# Side-chain swaps in a minibinder against a DUF559 domain protein

The starting design was an 84-residue minibinder, and its target was a DUF559 domain-containing protein from the TACK group. Structures and outcomes here were all computed rather than measured, so every statement about binding is a prediction.

Target sequence: MRRKVKRRLRTRARIWRITPKAYTSGEMAVIRELQSRGITFFTQQQVRVGSRRFIIDIFVPPNIAVEIDGPHHMSSLRASRDKVKDELLRSMGVKVLRFQDSVARSKPSEVVDAIVREIEASQSKE

Starting binder: SNLTIDVEDAEAVSMEIRRKGKIWTVDIKIKDKTLDEAEEILDEIARIGREKTGKNPLIRVHPPIVDKNGKTTYRYTLILLPPQ

Computed backbone of the complex, before any changes:
């Protein structure tokens, strides 16, 4: 055990846990649209970047993160944390798309159209 | 053009390395280990990935698979994105 002990202090129990969660109506609308189009995606995707851990609302492999902001997205502290998350992910080459829940609920086709455009942009780089 | 990642405990670790364009994807399964041991192995793989690409990888953490005997396989996908 030559190099390990201090790392056991991290909150390791949560890195693989799938927590049951009720999706917002906007999240559900986008999920149903992605399913209907046969697009591969994962919800509540746990990710690590170095020592930082995030949960991504909807992840479209290999590098598209989709965040759907709930109706209680009002805190300046939460806004700052989302900005740090988005900047870190974008600096790595992750495409981060962020939508308000009300938009996702009322216009899910338009949200998924934006996702498809990112998928297609990646594929045009043969 | 090929990415190689050598780790200790190779019998416990299965890796599938794929490339599409400039992006490397490493699917990792770790068996016969505790969660803490699996994370130490994952940290070593991530360190090697950082050394070879210049950036920390994005690591997707998947639900583990528990077989009928109660044995757990931990599953991860490392995504190695090109420098900015």
């Amino acid at each position: 055990m030559r190099r390990k002990v201090k790392r056991r202090l991290r909150t390791r129990a949560r890195i693989w846990r799938i927590t049951p969660k009720a999706y917002t109506s906007g999240e559900m609308a986008v999920i149903r649209e992605l399913q209907s189009r046969g697009i591969t995606f994962f919800t509540q995707q746990q990710v690590r970047v170095g020592s930082r851990r995030f949960i991504i609302d909807i992840f479209v492999p290999p590098n598209i993160a989709v965040e759907i902001d709930g109706p209680h997205h009002m805190s300046s502290l939460r806004a700052s944390r989302d900005k740090v998350k988005d900047e870190l992910l974008r600096s790595m080459g992750v495409k981060v798309l962020r939508f308000q829940d009300s938009v996702a609920r009322s216009k899910p086709s338009e949200v998924v159209d934006a996702i498809v455009r990112e998928i297609e942009a990646s594929q045009s780089k043969e | 053009s090929n990415l190689t990642i050598d780790v200790e405990d190779a019998e416990a670790v299965s890796m599938e390395i794929r490339r599409k364009g400039k992006i490397w994807t490493v699917d990792i399964k770790i068996k016969d280990k505790t969660l803490d041991e699996a994370e130490e192995i994952l940290d070593e793989i991530a360190r090697i990935g950082r050394e070879k690409t210049g950036k920390n990888p994005l690591i997707r953490v998947h639900p583990p698979i528990v077989d009928k005997n109660g044995k757990t396989t931990y599953r991860y996908t490392l995504i190695l994105l090109p420098p900015q």

The binder laid its third strand alongside a target strand, with backbone hydrogen bonds joining binder I59 to target R48 and binder V61 to target Q45 and Q46. Between them, binder R60 lay across target F42, Q45 and F59, while binder L58 met target V47 and F59. From helix 1, binder D43 formed a salt bridge with target R48 and binder E39 touched target I15. Further out, binder I23 and I79 rested on target P62, binder L81 on target M92 and G93, and binder V61 and P64 on target W16.

Each step made one swap in the current lead, the best design so far, and was ranked against it.

## The C-terminus, strand 3 and helix 1

The first step, Q84M, left the ranking essentially unchanged, and the starting design remained the current lead. The binder's terminal glutamine had only grazed target S91, and methionine found no lasting partner, so little was gained or given up.

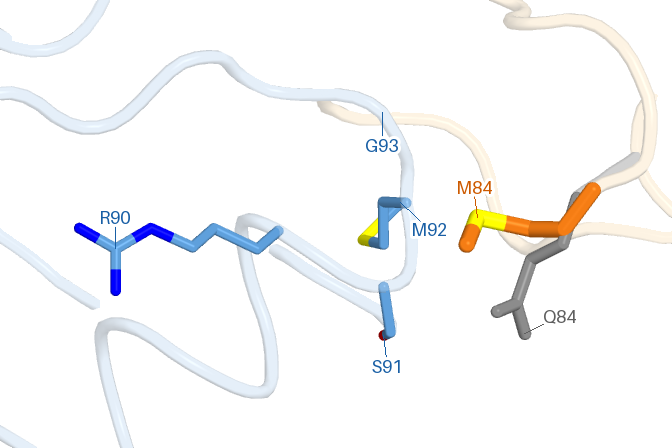
Q84M near target R90, S91, M92 and G93, with the old side chain in gray, the new one in orange and target residues in blue. These views use one predicted model apiece and draw its polar contacts as dashes; the discussion ignores those that don't recur across predictions.

I59F ranked lower and was dropped. The backbone hydrogen bond to target R48 survived, but the ring did not lie against that arginine as isoleucine had. Binder E39 and L42 picked up contacts with R48, while binder L58 traded target F59 for V49 and binder I79 left target P62. The larger side chain seems to have disturbed the fit well beyond its own position.

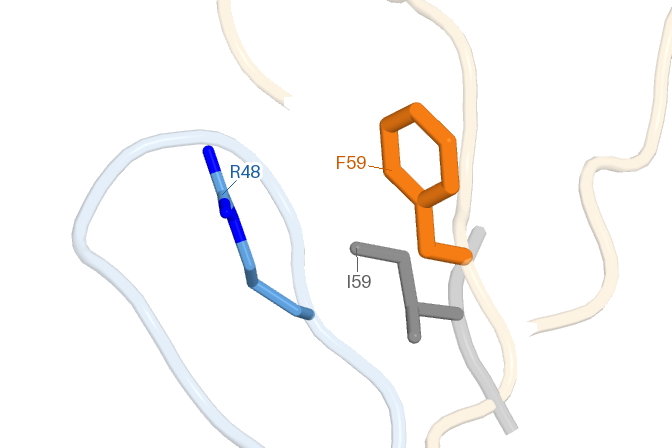
The I59F swap beside target R48.

With E40K, the design ranked about level, and the swap was not kept. The pose shifted, but neither glutamate nor lysine at this helix 1 position held a steady contact with the target, which probably explains why a charge reversal mattered so little.

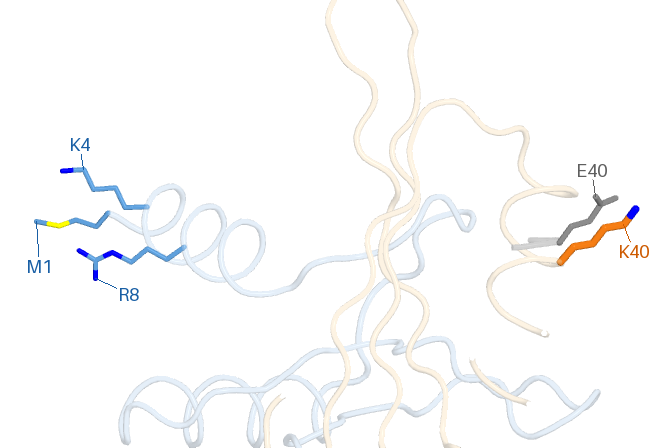
E40K, shown with target M1, K4 and R8.

L58I also ranked alongside the current lead without replacing it. Leucine had sat on target V47 and F59; in a shifted pose, isoleucine met target V49, M92 and V94, and binder L35 reached target R14. One set of nonpolar contacts had apparently been exchanged for another of similar worth.

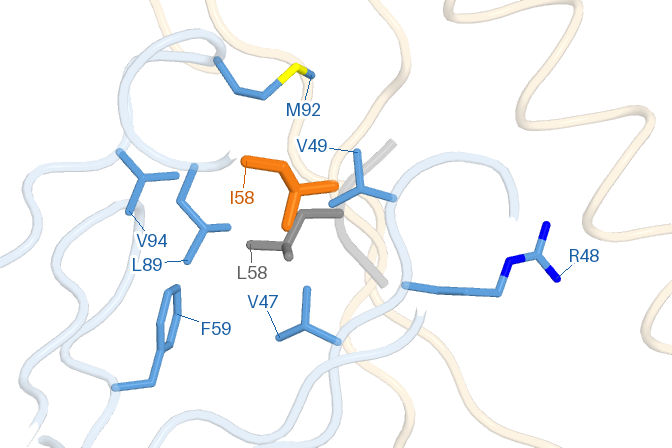
L58I among target V47, R48, V49, F59, L89, M92 and V94.

L42W ranked far lower and was discarded. The helix 1 leucine had merely brushed target R48, yet with tryptophan the complex could not be placed reliably. So light a contact does not explain the loss, although the indole may have crowded the interface or the binder's own core.

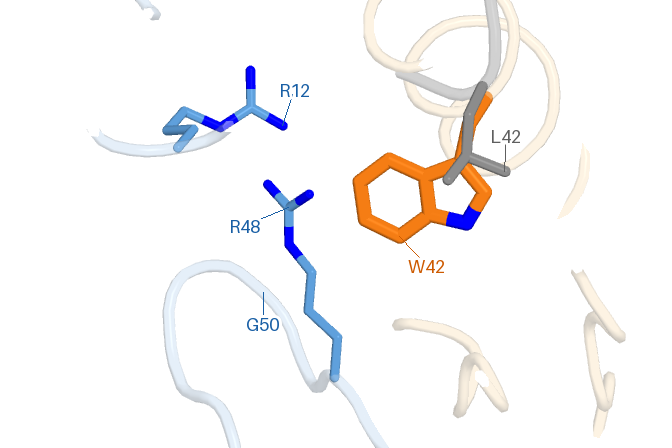
L42W, with target R12, R48 and G50.

## Along the paired strand and the helix beside it

The next step, I59L, ranked lower, so isoleucine stayed. Leucine kept both the backbone hydrogen bond and the side-chain contact with target R48, leaving no obvious cause in the contacts. Since phenylalanine had also fared worse, the position may prefer a β-branched residue, which generally suits a strand.

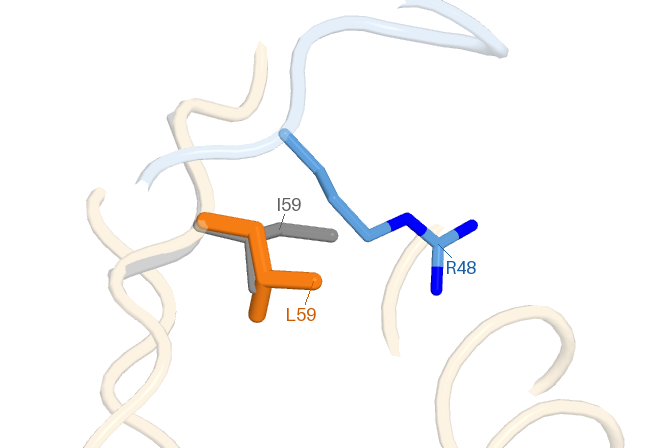
I59L beside target R48, with the old binder laid onto the new pose.

E39F fell far down the ranking and was set aside. Glutamate had touched target I15 from helix 1, and with phenylalanine there was no dependable model of the complex. This part of the target is rich in arginine, so an acid plausibly suited it better than a bulky, uncharged ring.

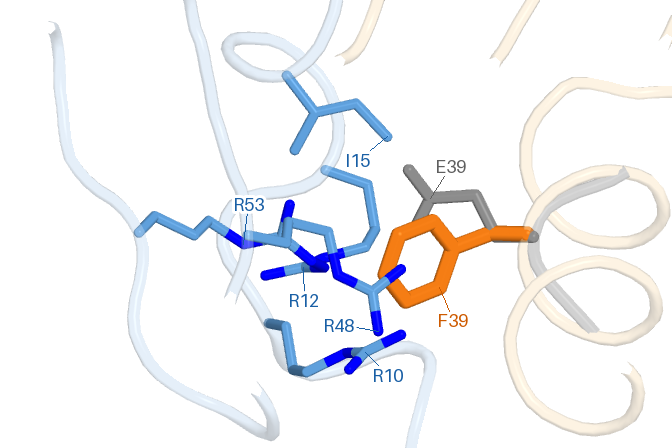
E39F laid onto the earlier design's pose, with target R10, R12, I15, R48 and R53.

R60E ranked far below the current lead and went no further. The strand 3 arginine had covered target F42, Q45 and F59 and hydrogen-bonded to Q45, whereas glutamate left the docking uncertain. A shorter, negatively charged side chain is probably a poor partner for the faces of phenylalanine rings.

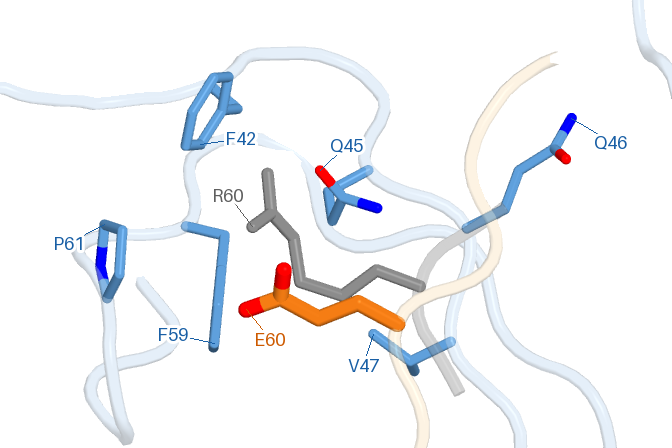
R60E, with target F42, Q45, Q46, V47, F59 and P61.

For L58E, the ranking was again far lower, and leucine was retained. Its contacts with target V47 and F59 gave way to a complex with no trustworthy arrangement. Given that isoleucine had been tolerated, the likely problem was the cost of burying a carboxylate against a hydrophobic surface.

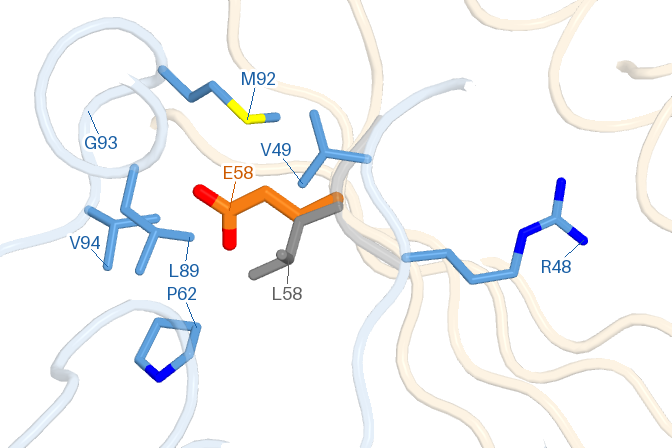
L58E laid onto the earlier design's pose, with target R48, V49, P62, L89, M92, G93 and V94.

V61H ranked far lower and was rejected. Histidine preserved the backbone hydrogen bonds to target Q45 and Q46 but lost valine's close fit against target W16 and Q46. The pose moved: binder L58 exchanged target F59 for V49, and binder K20 touched target P62 as binder I79 left it. Strand pairing alone appeared insufficient without a compact side chain to go with it.

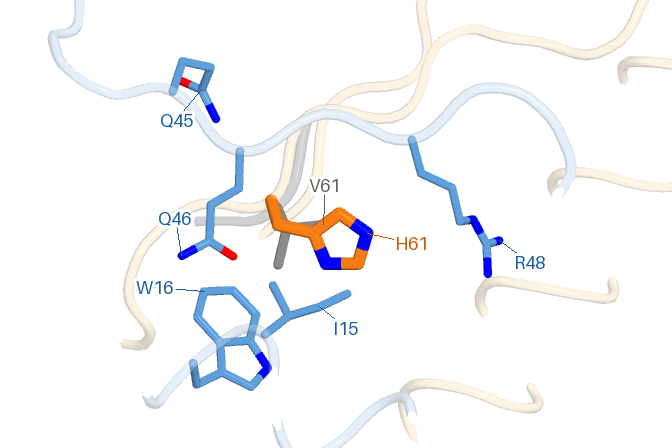
V61H near target I15, W16, Q45, Q46 and R48.

## The target's aromatic patch and its surroundings

R60V ranked much the same as the current lead and was not adopted. Valine still touched target Q45 and F59, but it neither reached target F42 nor hydrogen-bonded to Q45. This suggested that arginine's charge was dispensable, and that a nonpolar, strand-friendly residue could make up for a shorter reach.

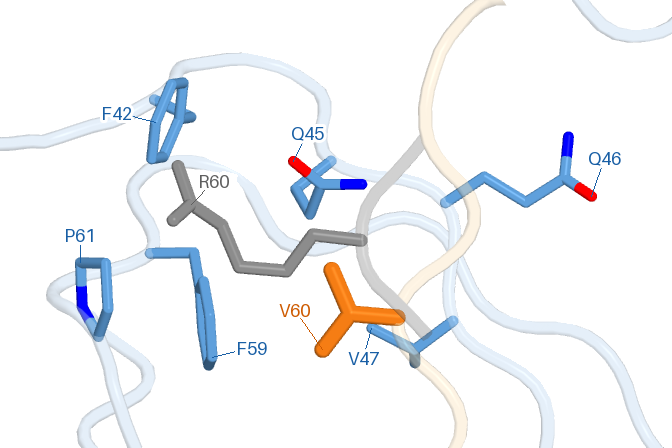
R60V, with target F42, Q45, Q46, V47, F59 and P61.

D43E ranked lower, leaving aspartate in place on helix 1. The salt bridge to target R48 disappeared, and glutamate made no stable contact instead. The charge was the same, so the extra methylene probably put the carboxylate in the wrong position.

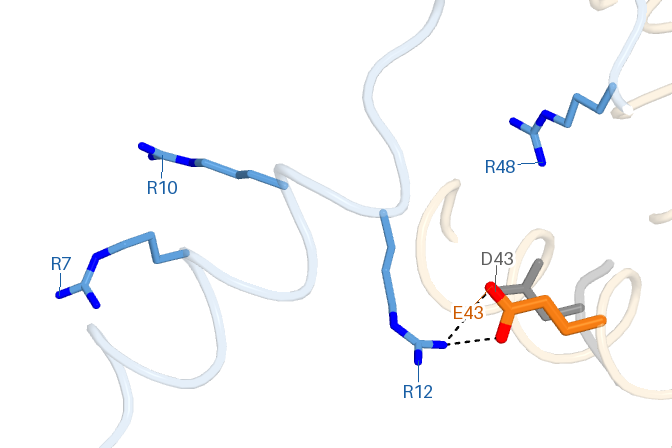
D43E, shown with target R7, R10, R12 and R48.

I79L made no real difference to the ranking, and the current lead stood. On strand 5, the contact moved from target P62 to N63, with binder K20 taking up P62 and binder L58 moving from target F59 to V49. These rearrangements seem to have roughly balanced out.

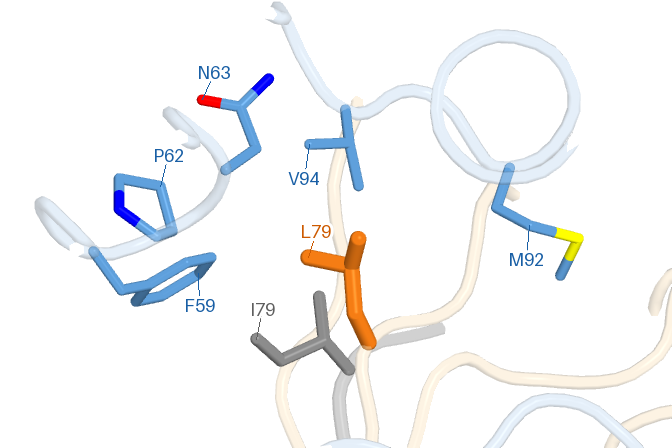
I79L near target F59, P62, N63, M92 and V94.

R60N ranked lower and was not kept. Asparagine still touched target Q45, but it lost arginine's hydrogen bond and both phenylalanines, target F42 and F59. Valine, of similar size, had held on to F59 and ranked level, which pointed to nonpolar coverage of the rings as the thing that mattered.

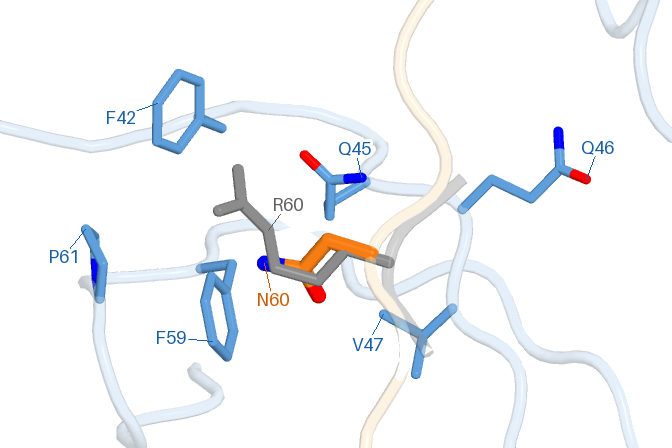
R60N, with target F42, Q45, Q46, V47, F59 and P61.

## Strand 3, its flanking loops and neighbouring side chains

H62F ranked higher and became the current lead. In the loop after strand 3, histidine had made glancing contact with target W16 and Q45, and phenylalanine only skimmed Q45. Elsewhere, binder K55 came to rest on target M92. The ring's own contacts did not account for the gain, which may have come from a small change in how the binder was seated.

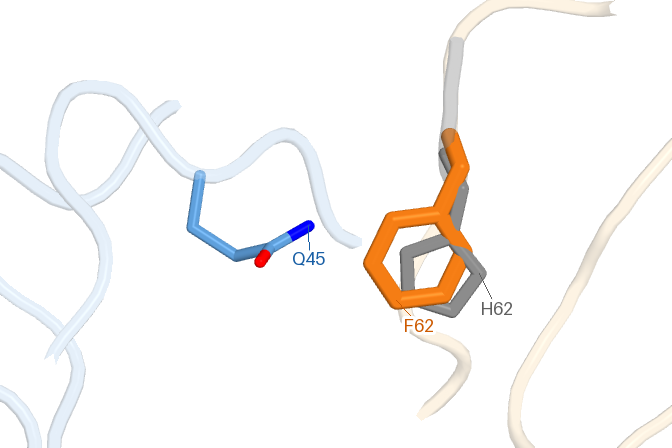
The H62F swap beside target Q45.

D43Y, made on that new background, ranked far lower and was discarded. Aspartate had been paired with target R48, and the tyrosine variant gave no credible docked structure. Together with D43E, this suggested that the position needed both a negative charge and a short side chain.

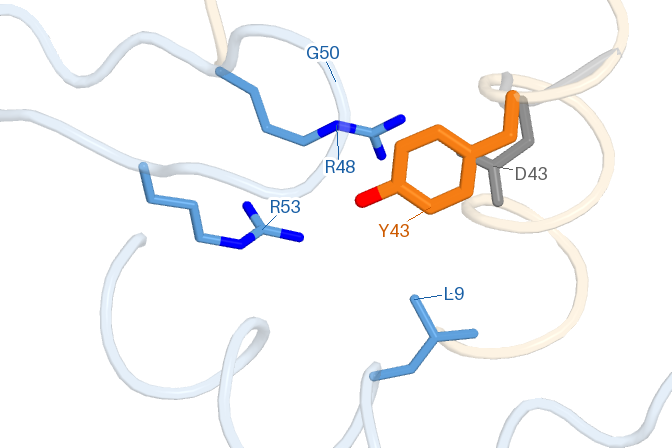
D43Y laid onto the earlier design's pose, with target L9, R48, G50 and R53.

R60M ranked higher, and the current lead now carried H62F+R60M. Methionine covered target F42, Q45 and F59 as arginine had, though without the hydrogen bond. Binder F62 now met target F42 as well, and binder L35 reached target R14. A long, flexible, uncharged chain seems to suit these rings: valine was nonpolar but short, arginine long but charged, and asparagine and glutamate offered neither the reach nor the nonpolar surface.

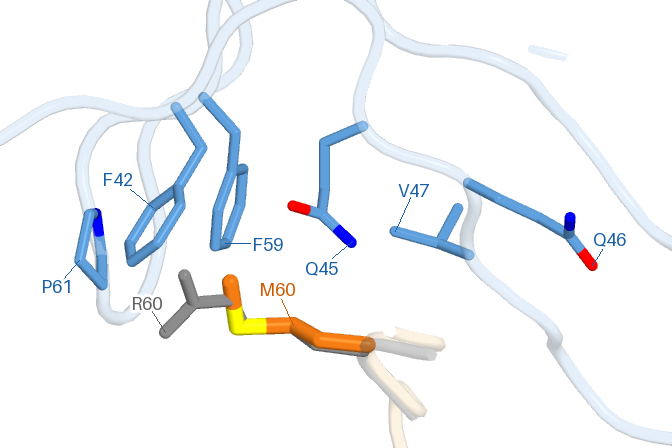
R60M, with target F42, Q45, Q46, V47, F59 and P61.

K55L ranked higher too and was carried forward. In the loop before strand 3, lysine had been lying against target M92 and hydrogen-bonding to its backbone, whereas leucine had no persistent target contact. Binder N56 took over both interactions with M92, and the backbone of binder G21 gained a hydrogen bond to target E126. The benefit was therefore probably indirect, with the loop settling so that a neighbour engaged the target.

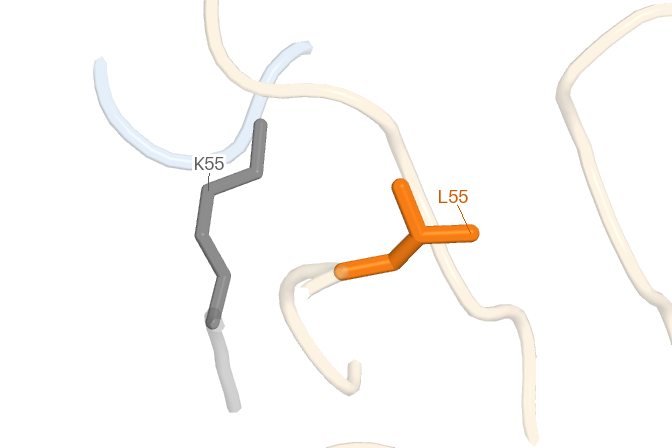
K55L with the old binder laid onto the new pose, and no target residue close enough to be drawn.

I79V ranked about even, so isoleucine was retained. By then it touched target F59 as well as P62; the smaller valine kept only P62, and the hydrogen bond from binder G21 to target E126 was lost. Neither contact appeared decisive, and, as with leucine, the position accepted a different aliphatic residue.

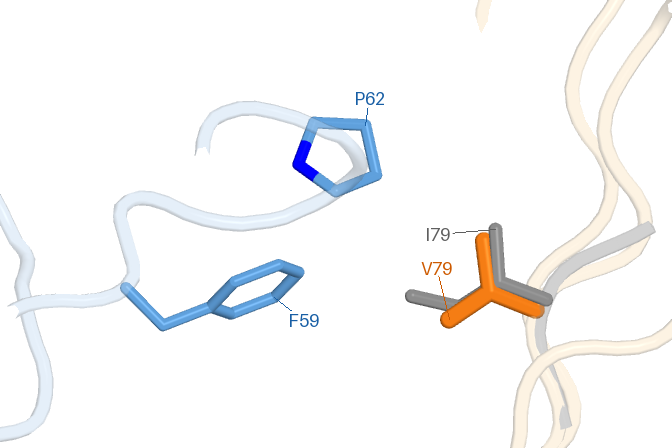
I79V beside target F59 and P62.

## The whole interface

The best design overall carried K55L+R60M+H62F. It ranked far higher than the starting design, and its interface was predicted with confidence.

Final binder: SNLTIDVEDAEAVSMEIRRKGKIWTVDIKIKDKTLDEAEEILDEIARIGREKTGLNPLIMVFPPIVDKNGKTTYRYTLILLPPQ

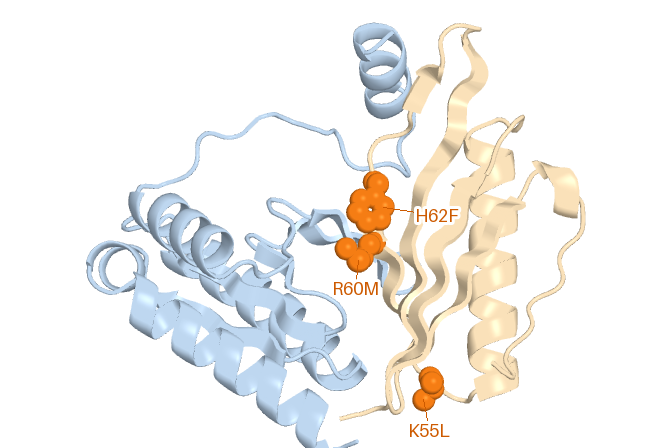
The final complex, with the target in pale blue, the binder in pale orange and the side chains that differ from the start as orange spheres.

## What this target wants from a binder

The predictions favored a binder strand paired with the target's Q45 to R48 stretch through the backbone of binder positions 59 and 61. Compact, β-branched side chains did best there, isoleucine at 59 and valine at 61. Leucine or phenylalanine at 59 and histidine at 61 ranked lower even with the backbone bonds intact.

On the strand's other face, the models preferred nonpolar residues. Binder position 58 took leucine, against target V47 and F59, or isoleucine. Position 60 did best with methionine spanning target F42, Q45 and F59, with binder F62 joining it on F42. Acids at 58 or 60 were heavily disfavored, and asparagine at 60 also lost ground.

Acids belonged instead on helix 1, facing the target's arginines. In the final model, binder D43 paired with target R48, binder E39 with target R14 and R53, and binder D36 with target R14. The predictions argued against lengthening D43 and against putting large aromatics at binder positions 39, 42 or 43.

The edges were more forgiving. Binder position 79, by target P62, accepted isoleucine, leucine or valine, and the swaps at 40 and 84 changed little. Leucine was favored over lysine at 55, in a model where binder N56 and L81 held target M92, so the loops flanking the paired strand were worth varying even where the new side chain made little contact of its own.